# A helical minibinder against an archaeal HAD family hydrolase

The starting design is a 73-residue minibinder that lays two helices against its target, a HAD family hydrolase from a Candidatus Bathyarchaeota archaeon.

Target sequence: MSRLSGIKAVLFDLFDTLLLIKDSNISENCLKNIHRFLVSNGVNVSYEDFMRAYSDVRKSLYDRISKRLEEPHFKIRITDTLRRLGYNCNIEAPIVKGATEAYSEEFARHVYSDEEAHHTLRRLRERGYKIGVISNFAIPECAHKLISDYGLKDLLDVTVISAEVNRRKPSPEIYNFALGLLGINAEEAVFVGDTPDIDIRGAKAVGMKTILILRREMEISAEDKPDFVIKRLSDLLNLLCG

Starting binder: MVDEQILKRARKILKQIEKSSDSIEDLKLQIKMVLPLFERYIEKHKESKEDSKEILKKIKEEMKEVVEEFKKK

A model of the two together, with the target as the first chain:
């Protein structure tokens, strides 16, 4: 017997839920790869000056967008960073595209699929569940390529990356957009994620059931308490396929 | 009924993008980002070619309207 009766859809976080990140220094490595690309393409700045400009742009952007949980595309912060360094370019410039690709190439080197992701998603689809992804990520192209490269694309009915809709979890808007595309009411869906104050808080706020996957030791506040906790993706089959 | 739900969500997303955009450059980029999401969704759900073309056409018209309204600001 399923312990989550009335569920028609299972929506997942992407990173640290379906795809895993194996390097805690991934952001630094990605930024170093951008700098290497920029120098190779005639942007003659030190790494220290690049990082100062980048950090200033990130701080300024965060101060502006944090209240509405916005997610501008990564190209915006790179363009602003280059302008702060004295390089007049627009968002569509080849140097901006190349810098974004340099970040994505390095990011992808540190990402791999959870061993149980493909099997678990296949089994849930066999049971008739709709499957979705909602991911907070600034480079949608990178997320979609990773989903495709790891063979998950055909298992997903909908994929919403926050930069595609300029809203990130836990904003109600990104959850409601995904649910609307699936044609599913919030109470008919469960959200599976690894981050309580983002994944669980947001899903609860729109009326979804919630499952936390434990990827690390953590303290869970009462307001972010999930309906269920699992340690591995295949545990979902016990909750949804009984 | 699915068609009406898709259009309703598209309008809401486009309004949110308009309100949060600082420039026409930003707005056009965000519209470019969301369009493939709708294209993928419509394609995935295997509606008739005519229904799919009509839905996408309506979404693109909404996108043009949002850009024109933004220019008036």
């Amino acid at each position: 017997m399923s312990r989550l009766s009335g569920i028609k859809a299972v929506l997942f976080d992407l990173f640290d839920t379906l795809l895993l990140i194996k390097d805690s220094n991934i952001s630094e490595n990605c930024l170093k790869n951008i700098h290497r690309f920029l120098v190779s393409n005639g942007v003659n700045v030190s790494y220290e000056d690049f990082m100062r400009a980048y950090s200033d742009v990130r701080k300024s952007l965060y101060d502006r967008i944090s209240k509405r949980l916005e997610e501008p595309h990564f190209k915006i912060r790179i363009t602003d960073t280059l302008r702060r360094l004295g390089y007049n370019c627009n968002i569509e410039a080849p140097i901006v595209k190349g810098a974004t690709e340099a970040y994505s190439e390095e990011f992808a080197r540190h990402v791999y699929s959870d061993e149980e992701a493909h099997h678990t998603l296949r089994r849930l689809r066999e049971r008739g569940y709709k499957i979705g992804v909602i991911s907070n990520f600034a480079i949608p192209e990178c997320a979609h390529k990773l989903i495709s490269d790891y063979g998950l694309k055909d298992l997903l009915d909908v994929t919403v990356i926050s930069a595609e809709v300029n809203r990130r979890k836990p904003s109600p808007e990104i959850y409601n957009f995904a649910l609307g595309l699936l044609g599913i009411n919030a109470e008919e869906a469960v959200f599976v994620g690894d981050t309580p104050d983002i994944d669980i808080r947001g899903a609860k706020a729109v009326g979804m059931k919630t499952i936390l996957i434990l990827r690390r030791e953590m303290e869970i506040s009462a307001e972010d308490k999930p309906d269920f906790v699992i340690k591995r993706l295949s545990d979902l089959l016990n909750l949804l396929c009984g | 009924m699915v068609d009406e739900q898709i259009l309703k969500r598209a309008r809401k997303i486009l309004k949110q993008i308009e309100k949060s955009s600082d420039s026409i450059e930003d707005l056009k980029l965000q519209i470019k980002m969301v369009l493939p999401l709708f294209e993928r969704y419509i394609e995935k759900h295997k509606e008739s070619k005519e229904d799919s073309k009509e839905i996408l056409k309506k979404i693109k018209e909404e996108m043009k309207e949002v850009v024109e309204e933004f220019k008036k600001k």

Binder helix 1 rests on target V165, E173 and F177. Helix 2 reaches from target I76 and E92, past E164 and F177, to D157. All structures and effects described here come from computation, and none from experiment.

## Along the two helices

Step 1. What does R40L do in binder helix 2?

Prediction: Computed binding goes down. R40 hydrogen-bonds to target H144, rests against it and forms a salt bridge with target E164. Leucine can supply neither polar link, which may explain why the variant has no reliable pose.

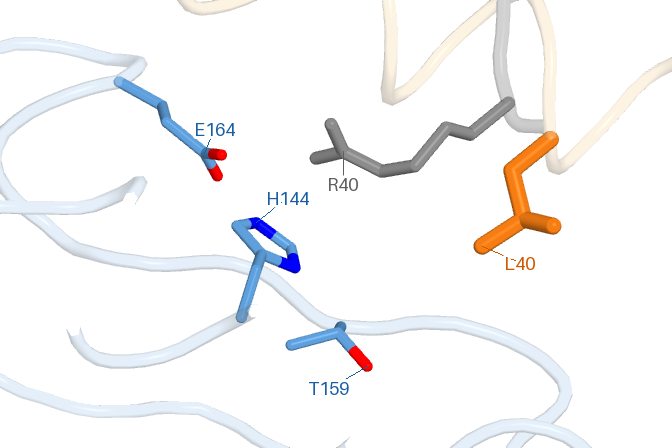
R40L beside target H144, T159 and E164, with the old side chain gray, the new one orange and target residues blue. Each close-up shows one of several predicted models, with close polar atoms joined by dashes; the text goes by what most predictions agree on, which may be fewer bonds.

Step 2. What follows from reversing a helix 2 charge with E25K?

Prediction: The predicted effect is neutral, and the parent stays. E25 only grazes target R83, N90 and I91, and lysine finds no lasting partner. In this parent there seems little to lose.

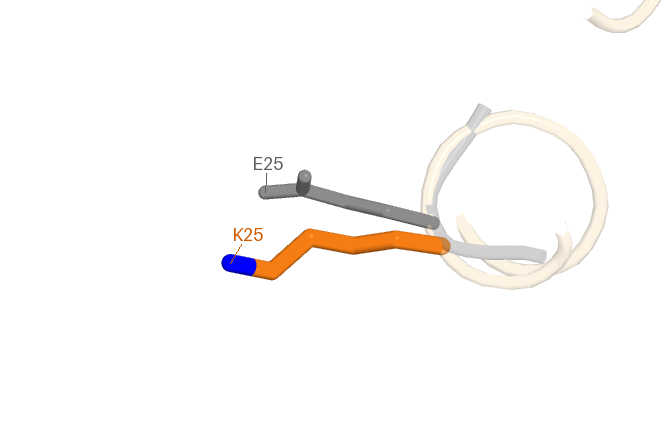
E25K, with the parent laid onto the variant's pose.

Step 3. How does Q16I fare in helix 1?

Prediction: Computed binding is about level, so Q16 stays. Isoleucine keeps the contact with target E173 and adds F177. Losses elsewhere, including binder D22's salt bridge with target R64, may offset the added nonpolar packing.

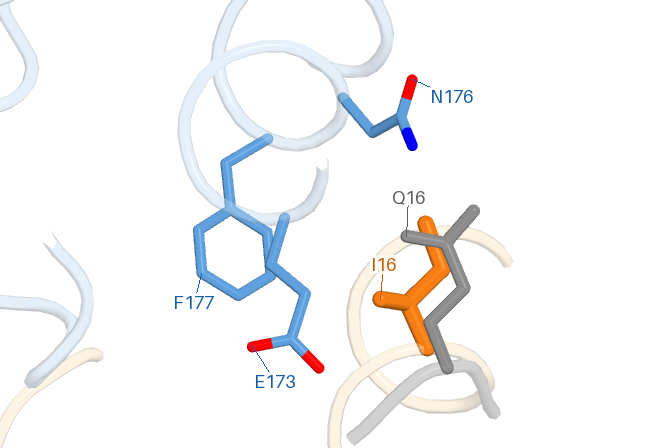
Q16I near target E173, N176 and F177, with the parent laid onto the variant's pose.

Step 4. What happens with L37F in helix 2?

Prediction: The variant is a poorer predicted binder. L37 nestles among target V160, E164 and F177. With phenylalanine the binder cannot be placed confidently, suggesting that the ring is too bulky for this space.

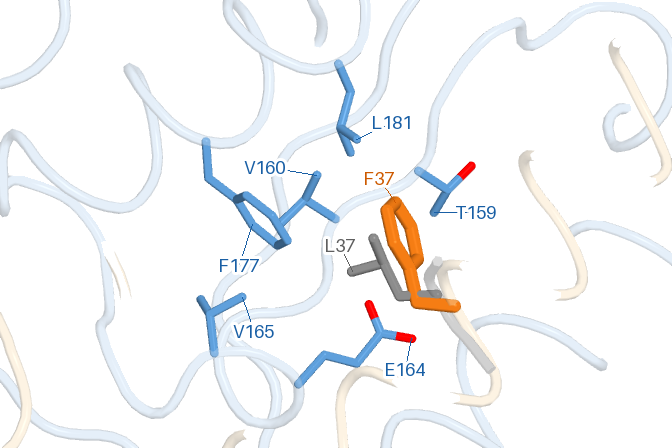
L37F among target V160, E164, V165 and F177.

## The loop and the start of helix 2

Step 5. What does lengthening an acidic side chain with D26E do?

Prediction: Computed binding goes up sharply, and this variant becomes the parent. D26 only brushes target I76 and I91. Glutamate packs against I76 and forms a salt bridge with target R64, although it also nears the like charge of target D80. Binder S20 gains a hydrogen bond to target E70, and binder L29 adds packing on target H73 and K75. The extra methylene probably provides the necessary reach.

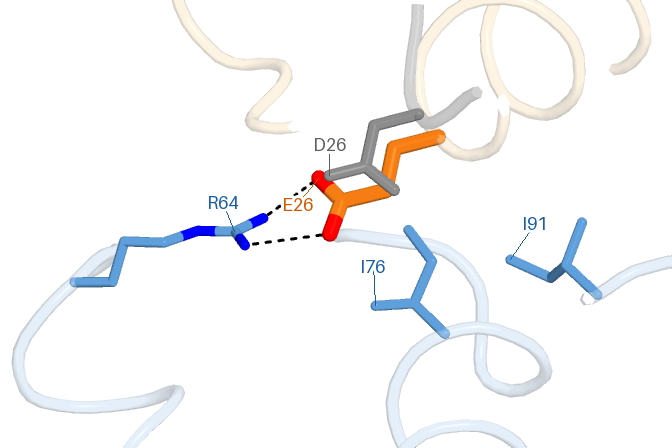
D26E beside target R64, I76 and I91.

Step 6. What about the same exchange in the loop, D22E?

Prediction: The predicted effect is strongly negative. Both acids lie against target R64 and pair with its charge, so the contacts do not explain the drop.

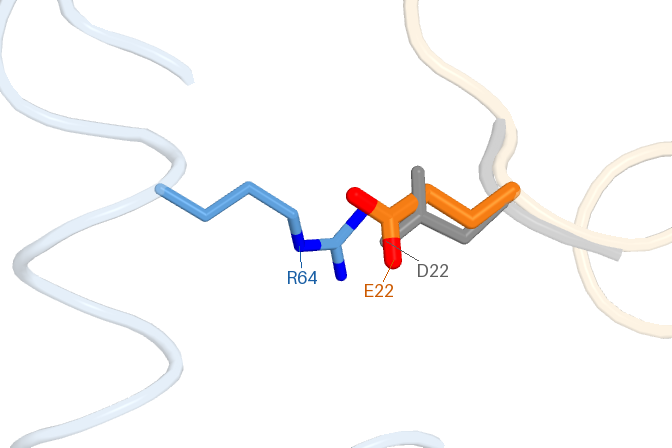
D22E beside target R64.

Step 7. How does E25K behave with E26 in place?

Prediction: Computed binding goes down steeply. In this parent, E25 forms a salt bridge with target R83, packs against target I91 and hydrogen-bonds to its backbone. Lysine keeps none of this. A mutation that is harmless in step 2 apparently becomes costly once E25 is engaged.

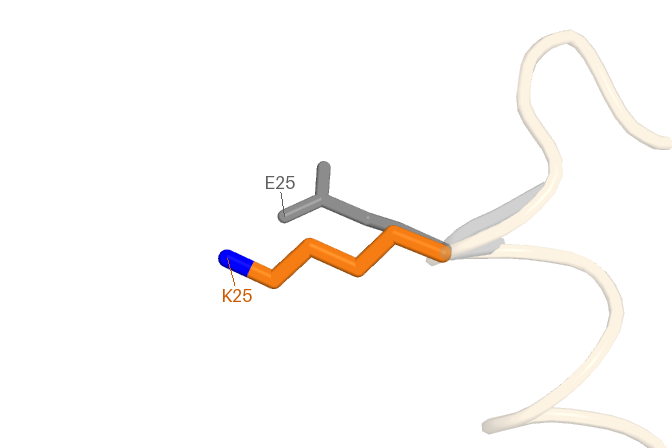
E25K, with the E26 parent superposed on the variant's pose.

Step 8. What do E26M and V34Y do together?

Prediction: The pair makes a much poorer predicted binder, with no dependable pose. Methionine cannot keep the salt bridge to target R64, and tyrosine adds bulk where valine skims target E164. Either or both could be responsible.

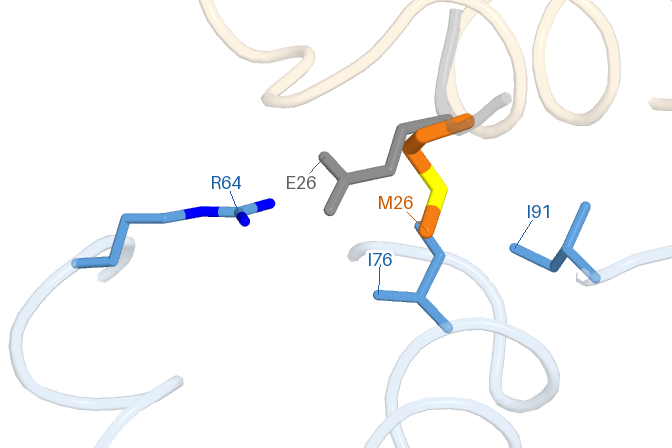
E26M near target R64, I76 and I91, with the variant laid onto the parent's pose.

Step 9. What is the effect of E25R?

Prediction: The predicted effect is strongly negative. Arginine puts a positive charge beside target R83, replacing a salt bridge with likely repulsion. Together with step 7, this suggests that the E26 parent needs an acid here.

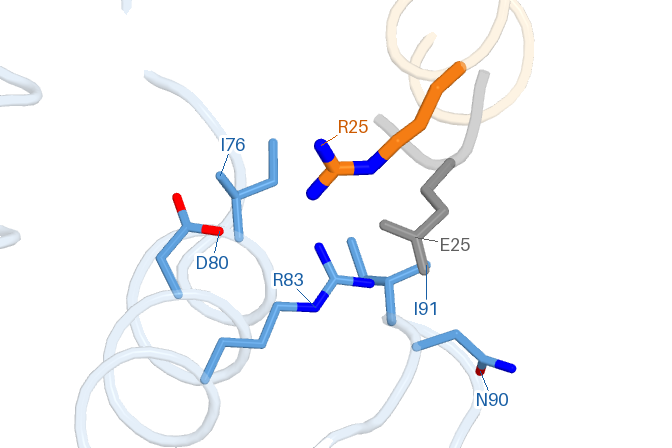
E25R near target D80, R83, N90 and I91.

Step 10. What comes of removing a charge with K32Q?

Prediction: Computed binding goes down. K32 forms a salt bridge with target E92, which neutral glutamine hardly reaches. The lost charge pair is the likely cause.

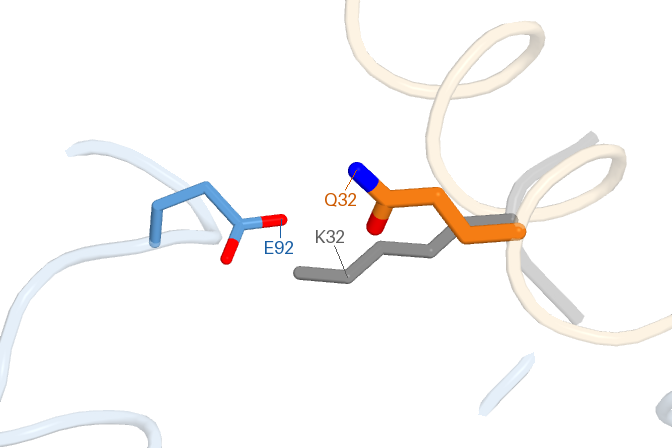
K32Q beside target E92.

Step 11. How does the nonpolar replacement Q30L fare?

Prediction: It gives a far poorer predicted binder. Q30 lightly touches a largely polar patch that includes target H73, E164 and N166. Leucine holds no steady contact, the binder shifts, and its S20 loses the hydrogen bond to target E70. Glutamine's light contacts may help set the pose.

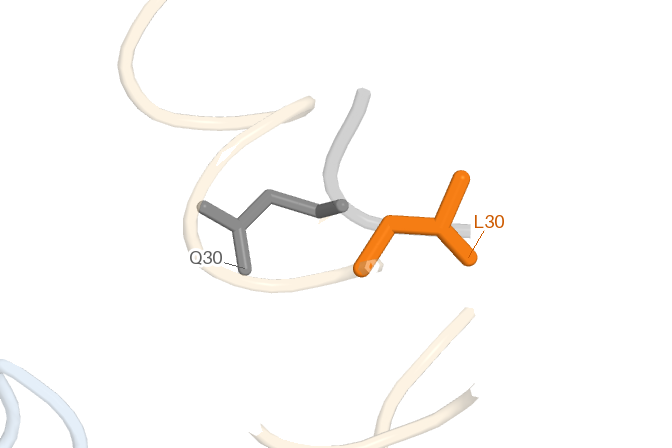
Q30L, with the parent laid onto the variant's pose.

## The face around target F177 and its flanks

Step 12. What happens when L29I and L37R are combined?

Prediction: Computed binding goes down sharply, and no convincing pose emerges. L29 lies against target H73, K75, I76 and I91, and L37 against target V160, E164 and F177. Burying a charge at binder position 37 may be costly, but isoleucine's different branching could also contribute.

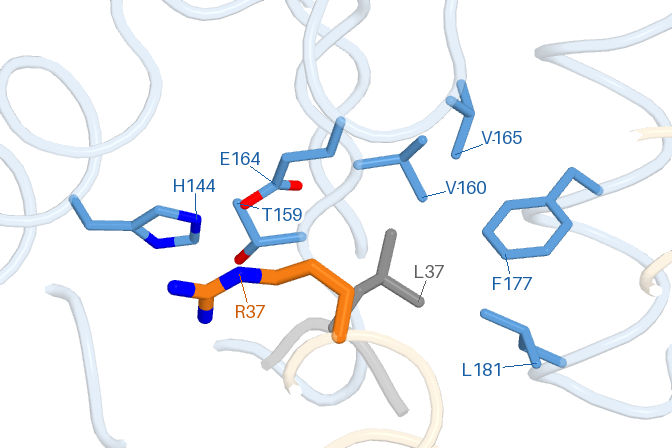
L37R among target H144, V160, E164 and F177.

Step 13. What does R9V do in helix 1?

Prediction: The predicted effect is positive, and V9 joins E26 in the parent. Arginine lies on target F177 and G180, whereas valine meets G180 and L181. A compact nonpolar group plausibly suits this uncharged patch. Other contacts rearrange too, with binder I17 reaching target V165.

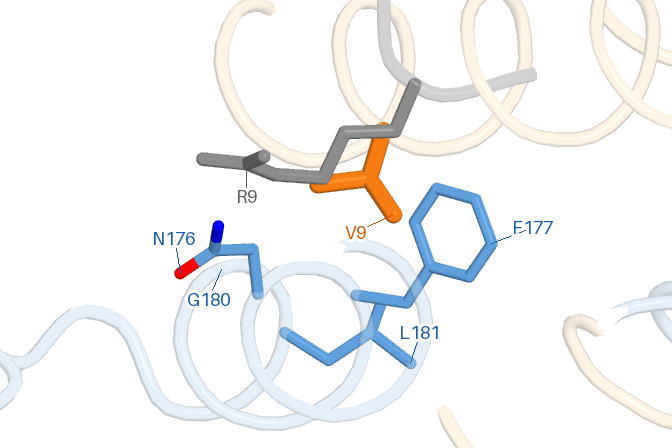
R9V beside target N176, F177, G180 and L181.

Step 14. How does an aromatic ring, E26Y, fare?

Prediction: The variant is a much poorer predicted binder. E26 pairs with target R64 and leans on target I76, while the tyrosine variant has no reliable placement. Lost charge and added bulk are both plausible causes.

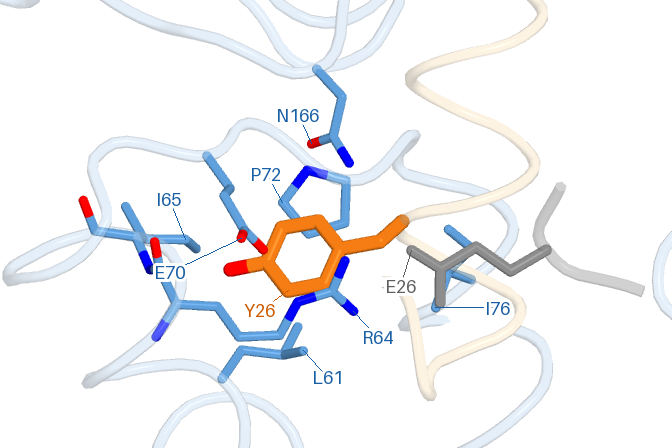
E26Y near target R64, E70 and I76, with the variant laid onto the parent's pose.

Step 15. What changes with K44R, far along helix 2?

Prediction: Computed binding hardly moves, and K44 stays. Lysine hydrogen-bonds to the backbone of target K153 and L156. Arginine bonds to the backbone of target D154 and L156 and adds a salt bridge with D157, but its approach to the positive target R125 may cancel the gain.

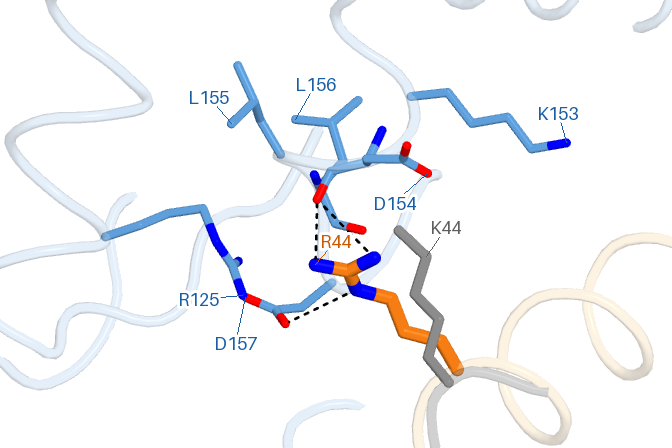
K44R near target R125, K153, D154, L156 and D157.

Step 16. What does M33Q do in the middle of helix 2?

Prediction: The predicted effect is negligible, so the parent keeps M33. Both side chains rest on target H73 and E164, suggesting that similar length and flexibility matter more here than polarity.

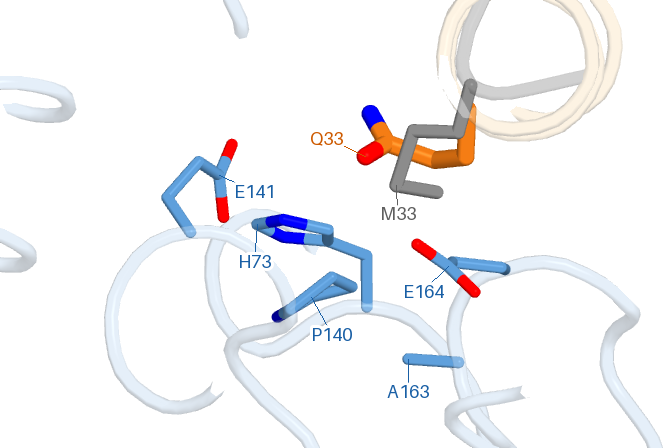
M33Q beside target H73, A163 and E164.

Step 17. How do I13F and F38Y act together?

Prediction: They make a better predicted binder, and both are carried forward. F13 covers target V165 and F177, as isoleucine does, but with a larger side chain. Binder position 38 trades contact with target L181 for F177, and binder Q5 gains a hydrogen bond to the L181 backbone. Aromatic packing around F177 may account for the gain, though neither mutation is tested alone.

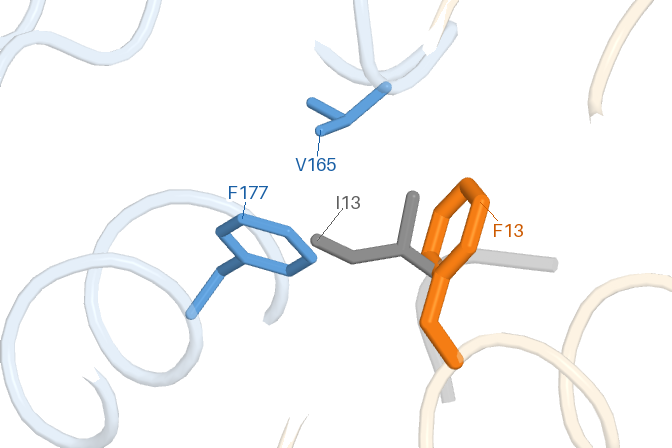
I13F beside target V165 and F177.

Step 18. What follows from shortening a helix 1 amide with Q5N?

Prediction: Computed binding is essentially unchanged, and Q5 stays. Both amides hydrogen-bond to the backbone of target L181, while packing moves from target G183 to L181. Either length appears to serve.

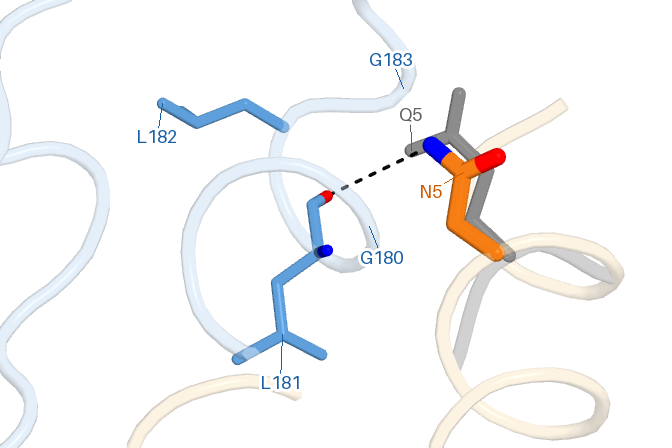
Q5N beside target G180, L181, L182 and G183.

## The whole interface

The best design carries R9V, I13F, D26E and F38Y. It is a far better predicted binder than the start, and its interface is modelled with confidence.

Final binder: MVDEQILKVARKFLKQIEKSSDSIEELKLQIKMVLPLYERYIEKHKESKEDSKEILKKIKEEMKEVVEEFKKK

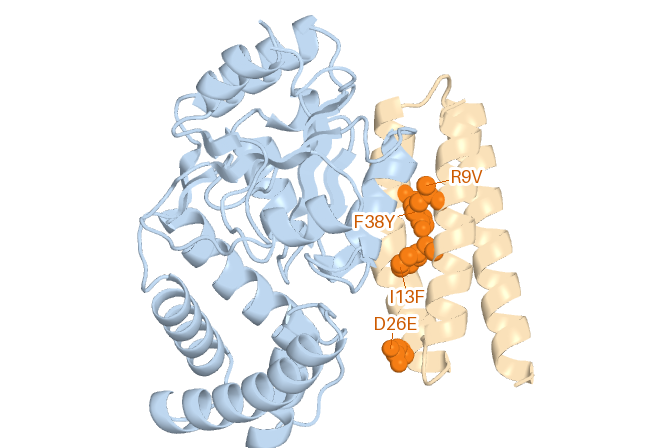
The final complex, with the target pale blue, the binder pale orange and the side chains that differ from the start as orange spheres.

The predictions favor a nonpolar center over target V160, V165, F177 and L181. The binder covers it with a compact V9, aromatic rings at positions 13, 38 and 41, and leucine at 37, where phenylalanine is best avoided.

Around this center they favor complementary charges: binder R40 for target H144 and E164, and binder K32 for target E92. Glutamate is the preferred residue tried at binder positions 25 and 26, although their salt bridges to target R83 and R64 are absent from the final model, where E26 lies near target E70. Binder positions 5, 16, 33 and 44 tolerate the replacements tried.

The predictions argue against removing those charges, placing a positive residue at binder position 25 alongside E26, lengthening binder D22 or exchanging binder Q30 for leucine.